The target was a dodecin family protein from Mycolicibacterium gadium. Its binding site comprised a β-strand edge, the neighboring helix and the largely hydrophobic surface between them. All structures and binding effects were computed rather than measured.

Target sequence: MAVSKAVELIGTGITIEDAISEATDRASDTLQGVTGFTVDEISGAMGDGRLTYRVRLRVWFILLERMHDDS

Starting binder: DDEDNVFRARYYKKDKDGEIRVAIVLIIRLDKNGMPILKKLEVDLEILTPDEVVKVVKELLDKAVEKFKSEEVKKFAEGVLNGVRIILKKLNN

Computed backbone of the complex, before any changes:
């Protein structure tokens, strides 16, 4: 049975690329059955004297593994 | 109307069953200082290959740069496109 799931990943960084890299690095190395992704809101903000970007990434995937069944 | 400070684009593609799907959604807004904010980038990987994603996202981002005529938007668009490449590389391993 296939089940659709999403993983929400949040990253920050001094560049957009760094923020996205941090977000993707929080995912396990093995996302299988990926069907798409959504990047929600990227904007730069000054905080504590530093310009940073914040990214929310959602990765959609289908779990194609069967439930464990020893019948 | 705030449409002058918002870029919205959708890319449609026909799937294998003949249904037209929204394969990419891109929404970019300018804040009061003219600085770009990505409100949404949504990508369907069931009907698009990574190469198609990069090509289409670049085309849509180029249109946003043309609409806003801003160096800040141009630099932002380059960062977003590079970010898409990073996401796709991670997901294709």
């Amino acid at each position: 049975m296939a089940v659709s799931k999403a993983v929400e990943l949040i990253g920050t960084g001094i560049t957009i690329e760094d923020a996205i890299s941090e977000a993707t690095d929080r995912a396990s190395d093995t996302l299988q059955g990926v069907t798409g992704f959504t990047v929600d809101e990227i904007s730069g903000a000054m905080g504590d004297g530093r310009l940073t970007y914040r990214v929310r990434l959602r990765v959609w995937f289908i779990l194609l593994e069967r439930m464990h069944d020893d019948s | 109307d705030d449409e002058d400070n918002v870029f919205r684009a959708r890319y449609y593609k026909k799937d294998k069953d003949g249904e037209i799907r929204v394969a990419i959604v891109l929404i970019i807004r300018l804040d009061k200082n003219g600085m770009p904010i990505l409100k949404k980038l949504e990508v369907d990987l069931e009907i698009l290959t990574p190469d198609e994603v990069v090509k289409v996202v670049k085309e849509l981002l180029d249109k946003a740069v043309e609409k806003f005529k801003s160096e800040e938007v141009k630099k932002f668009a380059e960062g977003v496109l590079n970010g898409v490449r990073i996401i796709l590389k991670k997901l294709n391993n």

In the starting 93-residue minibinder, strand 3 and the following loop formed backbone hydrogen bonds with target Thr35, Phe37, Val39 and Ile42. Binder helix 2 lay against target Ile16, Glu17, Ile20, Thr24 and the adjacent sheet. Each variant was made from the template, meaning the best design so far, and all mutations were in the binder.

D1S+N82D was predicted to be favorable for binding and became the template. Binder position 1 had no stable target contact before or after. Binder Asn82 had hydrogen-bonded to target Glu17, whereas Asp82 placed a like charge beside it. Binder Leu38 moved its backbone pairing from target Ile42 to Glu41, and binder Phe76 and Val80 gained packing against target Tyr53 and Ile16, respectively. Given the likely repulsion, the contacts at the mutated positions did not explain the gain.

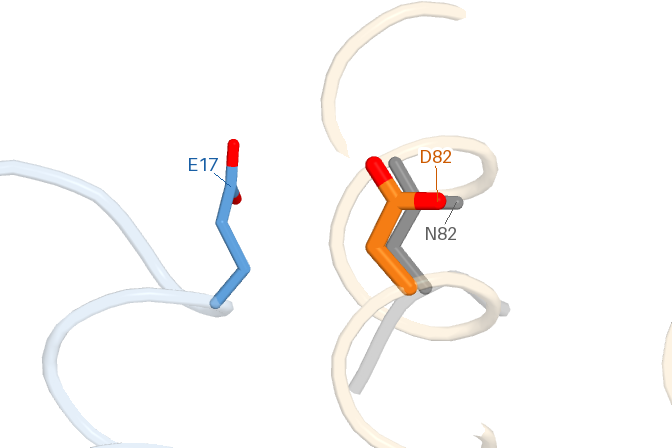
N82D beside target Glu17, with the old side chain in gray, the new one in orange and target residues in blue. Dashes in these pictures mark polar contacts in a single prediction; some don't hold up in repeat predictions, and the text doesn't count them.

For L38Q+D44S+F76W, the direction of predicted binding was sharply downward. On binder strand 3, Gln38 lost the leucine's packing against target Val39 and its backbone bonds to Glu41, while Ser44 remained peripheral. On helix 2, Trp76 kept target Ile16 but exchanged Tyr53 for Ile42. Loosening of this end of the paired strand was a plausible cause.

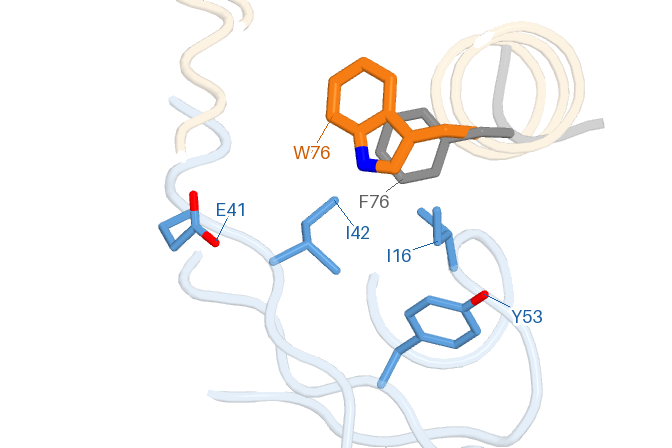
F76W with target Ile16, Glu41, Ile42 and Tyr53.

The K39R+L41F+K90Q variant was predicted to bind far more weakly than the template. Binder Lys90, on helix 2, had formed a salt bridge with target Asp29 and a hydrogen bond to the Ala27 backbone; Gln90 retained only packing against Thr24. Binder Arg39 stayed marginal, and Phe41 added contacts with target Phe37 and Val39. Either the lost charge or aromatic bulk on the paired strand may have been responsible.

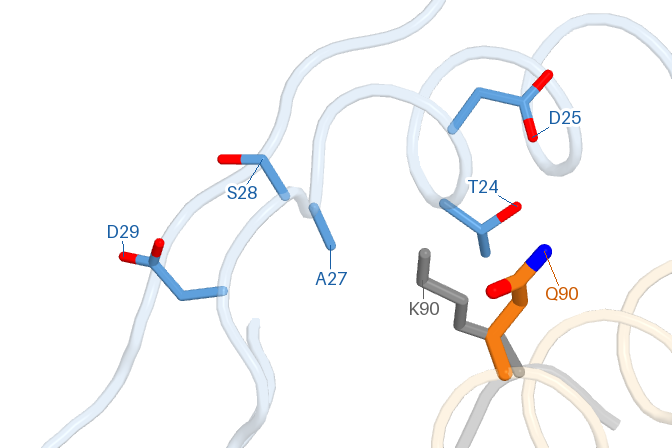
K90Q with target Thr24, Asp25, Ala27 and Asp29.

As for L38W+V43Y+G83R, the binder ended up with far worse predicted binding. It could not be placed reliably, so its new contacts were unknown. Binder Leu38 and Val43 had rested against target Val39 and Phe37, and Gly83 had lain near target Glu17 and Ile20. The much larger side chains probably did not fit these spaces.

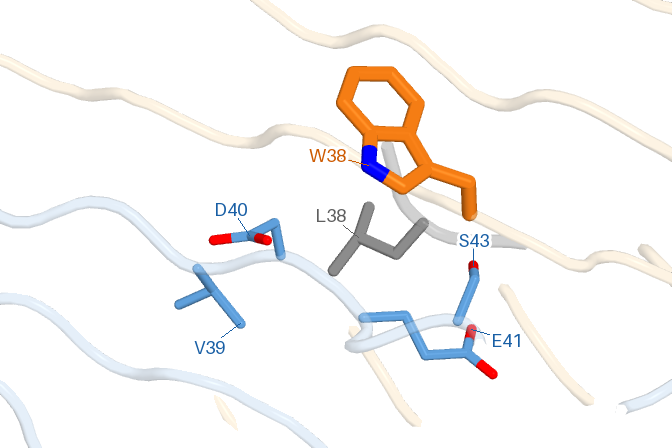
L38W, with the variant overlaid on the template's pose, near target Val39, Asp40, Glu41 and Ser43.

L41K+E42Y was likely a major setback according to the prediction, which again gave no reliable binding geometry. Binder Leu41 had paired with the backbone of target Val39, while Glu42 had only grazed target Phe37 and Thr38. A lysine beside this hydrophobic surface could be costly to bury, although the tyrosine's effect was not separated.

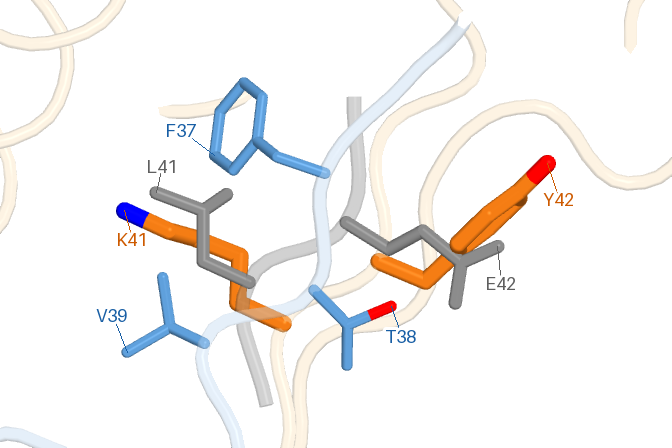
L41K+E42Y with target Phe37, Thr38 and Val39.

K40R+E42Q+G83W was computed to be strongly unfavorable for binding. Binder Arg40 gained a salt bridge with target Asp40 but approached the like-charged Arg58, and binder Gln42 remained peripheral. Binder Trp83 pressed against target Ile16, Glu17, Ile20 and Ile42, yet Leu38 lost its backbone bonds to target Glu41 and Phe76 left target Ile16. The indole may have wedged helix 2 away from a surface that glycine let it approach.

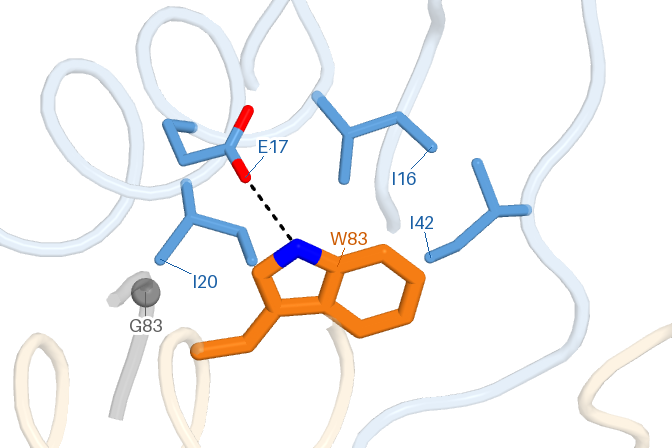
G83W with target Ile16, Glu17, Ile20 and Ile42.

The K32I+L38I+F76W variant was expected to bind more weakly than the template. Binder loop residue 32 lost a glancing contact with target Gly47. Binder Ile38 packed against target Val39 and Ile42 but lacked the backbone bonds to Glu41, and binder Trp76 lost target Tyr53. Preserving hydrophobicity at positions 38 and 76 was apparently not enough, suggesting that shape also mattered.

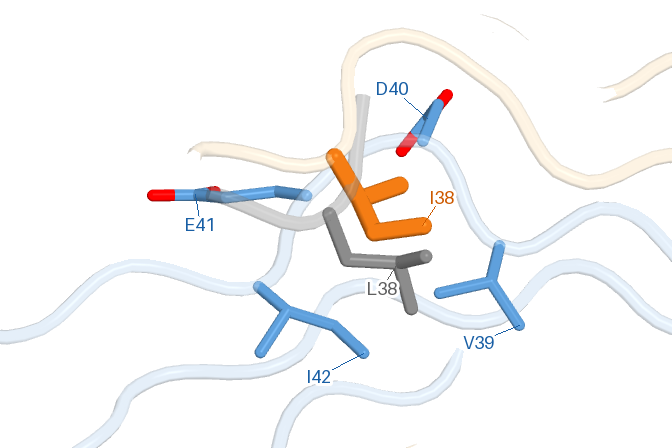
L38I with target Val39, Asp40, Glu41 and Ile42.

With K40M+L45M, predicted binding moved in neither direction, and the template was retained. Binder Met40 gained packing against target Thr38. In the loop after strand 3, Met45 kept the backbone bond to target Thr35 and the contacts with Gly36 and Phe37, and also reached Val34. These flexible nonpolar side chains appeared to be tolerated, but the extra packing brought no net benefit.

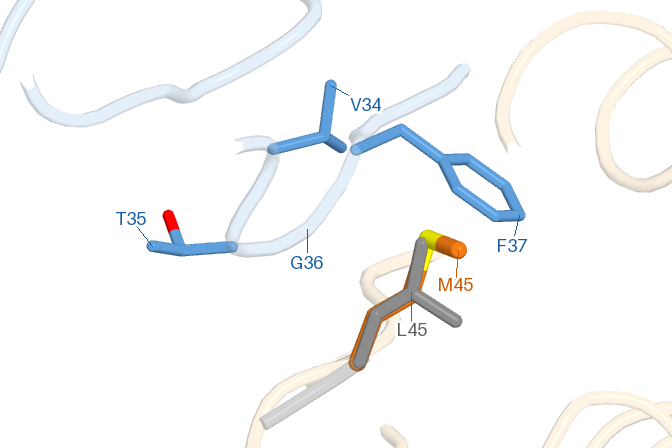
L45M with target Val34, Thr35, Gly36 and Phe37.

As for E46K+K90Q, the binder ended up binding worse in the model. Binder loop residue 46 kept its packing against target Thr35 and added a backbone bond to it. Binder Gln90 again lost the interactions with target Ala27 and Asp29. This second decline with glutamine suggested that the acidic end of the target helix preferred a positive partner, although a cost from Lys46 was not excluded.

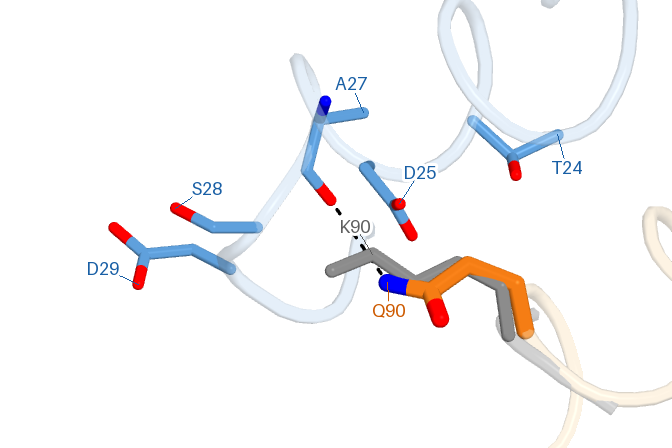
K90Q near target Thr24, Asp25, Ala27, Ser28 and Asp29.

E42R+F76L+V80A was predicted to be a setback. Binder Arg42 gained packing against target Thr38, but on helix 2, Leu76 no longer reached target Tyr53 and Ala80 only brushed target Ile16. The smaller side chains probably left this hydrophobic patch less well covered.

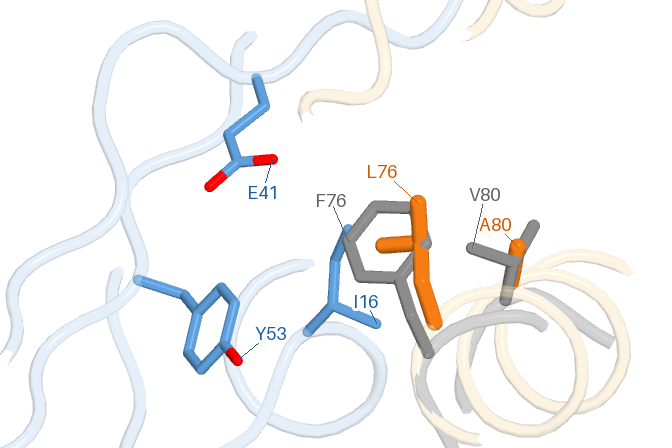
F76L+V80A with target Ile16, Glu41 and Tyr53.

E42Q+T49D+I87L was about neutral for predicted binding and was not carried forward. Binder Gln42 stayed peripheral, and loop residue 49 remained out of stable contact. Binder Ile87 had touched target Ile20, Phe37 and Leu57, whereas Leu87 kept only Phe37. Meanwhile, binder Leu38 returned its pairing to target Ile42 and packed against it, which may have offset the loss.

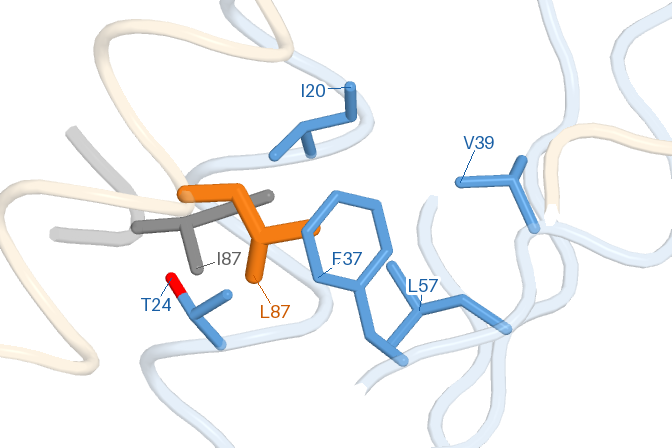
I87L with target Ile20, Thr24, Phe37, Val39 and Leu57.

For L41M+L91H, computed binding moved steeply downward. Binder Met41 kept its backbone bond to target Val39 and added packing there, while Leu38 lost one bond to target Glu41. Binder His91, on helix 2, touched target Val34 and Val59 just as leucine had. These modest contact changes did not explain so large a decline, although a polar imidazole would be a poor match for two valines.

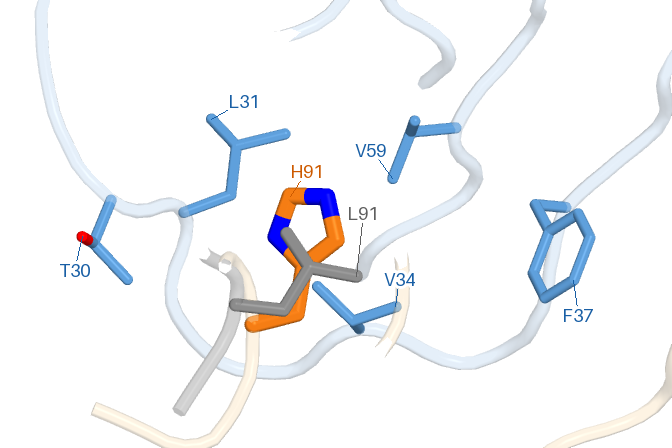
L91H with target Leu31, Val34, Phe37 and Val59.

The K39H+G83D variant was modelled as binding much more weakly than the template. Binder residue 39 lost its slight contact with target Asp40, and Asp83 brought a carboxylate near the nonpolar target residues Ile16, Ile20 and Ile42. The binder shifted, and its Leu38 lost the backbone bonds to target Glu41. Together with the arginine and tryptophan variants, this suggested that position 83 had little room for a side chain.

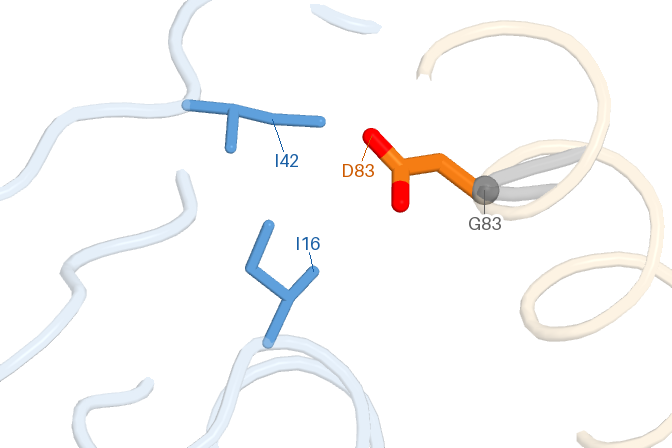
G83D near target Ile16 and Ile42, with the template overlaid on the new pose.

As for L38K+G79R, predicted binding ended up far worse. Replacing a glycine on binder helix 2, Arg79 formed a salt bridge with target Glu17. However, binder Lys38 had no stable contact, and Phe76 and Val80 lost target Tyr53 and Ile16, respectively. The new ion pair apparently could not compensate for the lost strand pairing and hydrophobic packing.

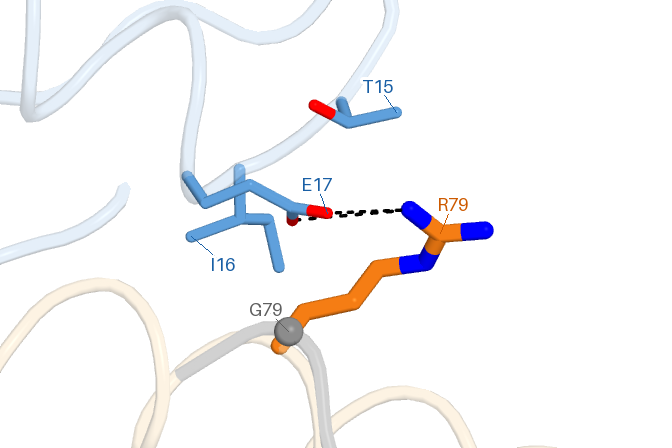
G79R with target Thr15, Ile16 and Glu17.

L38Y+L45Y+K90L was likely a large setback for computed binding. Binder Tyr38 disengaged from the target, and Tyr45 kept its backbone bond but traded packing against target Gly36 and Phe37 for Val34 and Thr35. Binder Leu90 touched target Thr24 and Leu31 but could not replace the lysine's polar bonds. Any of the three mutations could have contributed.

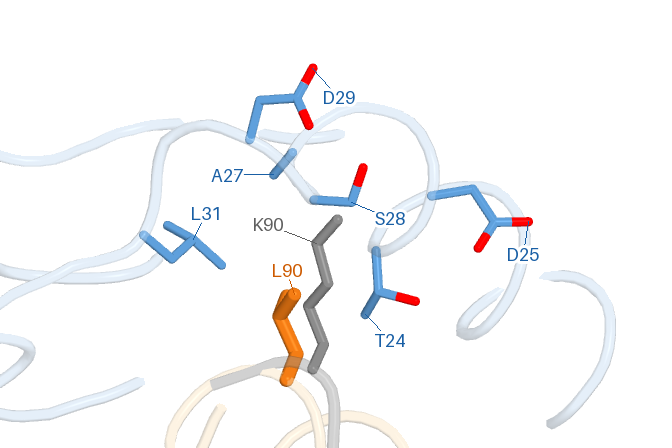
K90L with target Thr24, Asp25, Ala27, Asp29 and Leu31.

K40P+D44N+D82N was predicted to be favorable for binding and became the template. Binder Pro40 packed against target Asp40, which lysine had only grazed, while binder Asn44 remained marginal beside target Thr35. Restoring binder Asn82 replaced the like-charge pairing with a hydrogen bond to target Glu17, and binder Leu38 again paired with target Ile42. Relief of repulsion and stiffening of strand 3 by proline were both plausible contributions, but neither was isolated.

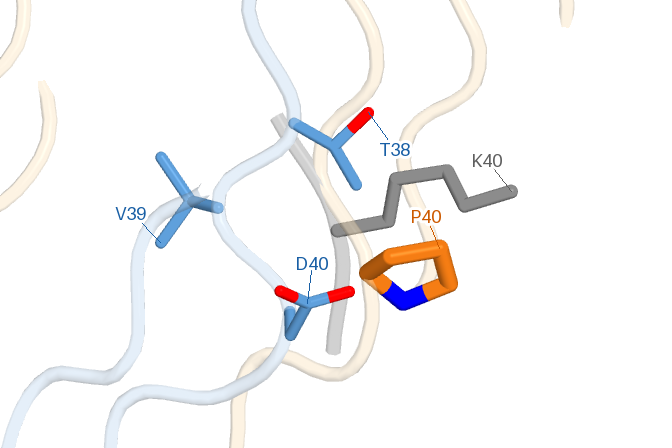
K40P with target Thr38, Val39 and Asp40.

This last variant was the best design overall and was predicted to bind far better than the starting binder. Because position 82 had reverted, it differed from the start only by D1S+K40P+D44N.

Final binder: SDEDNVFRARYYKKDKDGEIRVAIVLIIRLDKNGMPILKPLEVNLEILTPDEVVKVVKELLDKAVEKFKSEEVKKFAEGVLNGVRIILKKLNN

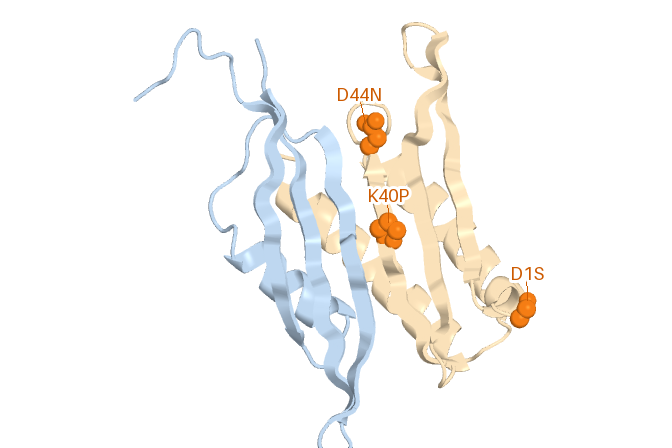
The final complex, with the target in pale blue, the binder in pale orange and side chains that differ from the start as orange spheres.

Overall, the predictions favored a binder that paired with the target's strand edge and covered the adjacent hydrophobic surface with a helix. Binder Leu38, Leu41 and Val43 made backbone bonds to target Ile42, Val39 and Phe37, and binder Leu45 and Glu46 to target Thr35; proline was accommodated at binder position 40. On the helix, the favored design placed aromatic Phe76 against target Ile16, Ile42 and Tyr53, aliphatic Ile86 and Ile87 against target Ile20, and Leu91 against target Val34 and Val59. Polar contacts came from a neutral donor, Asn82, at target Glu17, from Lys39 at target Glu41, and from Lys90 near target Asp25 or Asp29.

Because mutations were always combined, the preferences at single positions remained inferences. The predictions disfavored variants that replaced binder Leu38, Leu41 or Phe76, even with other hydrophobic residues, as well as those that put bulky or charged side chains at Gly79 or Gly83, removed the charge of Lys90, or made position 91 polar. Added side-chain contacts did not rescue predicted binding when the strand pairing was disrupted.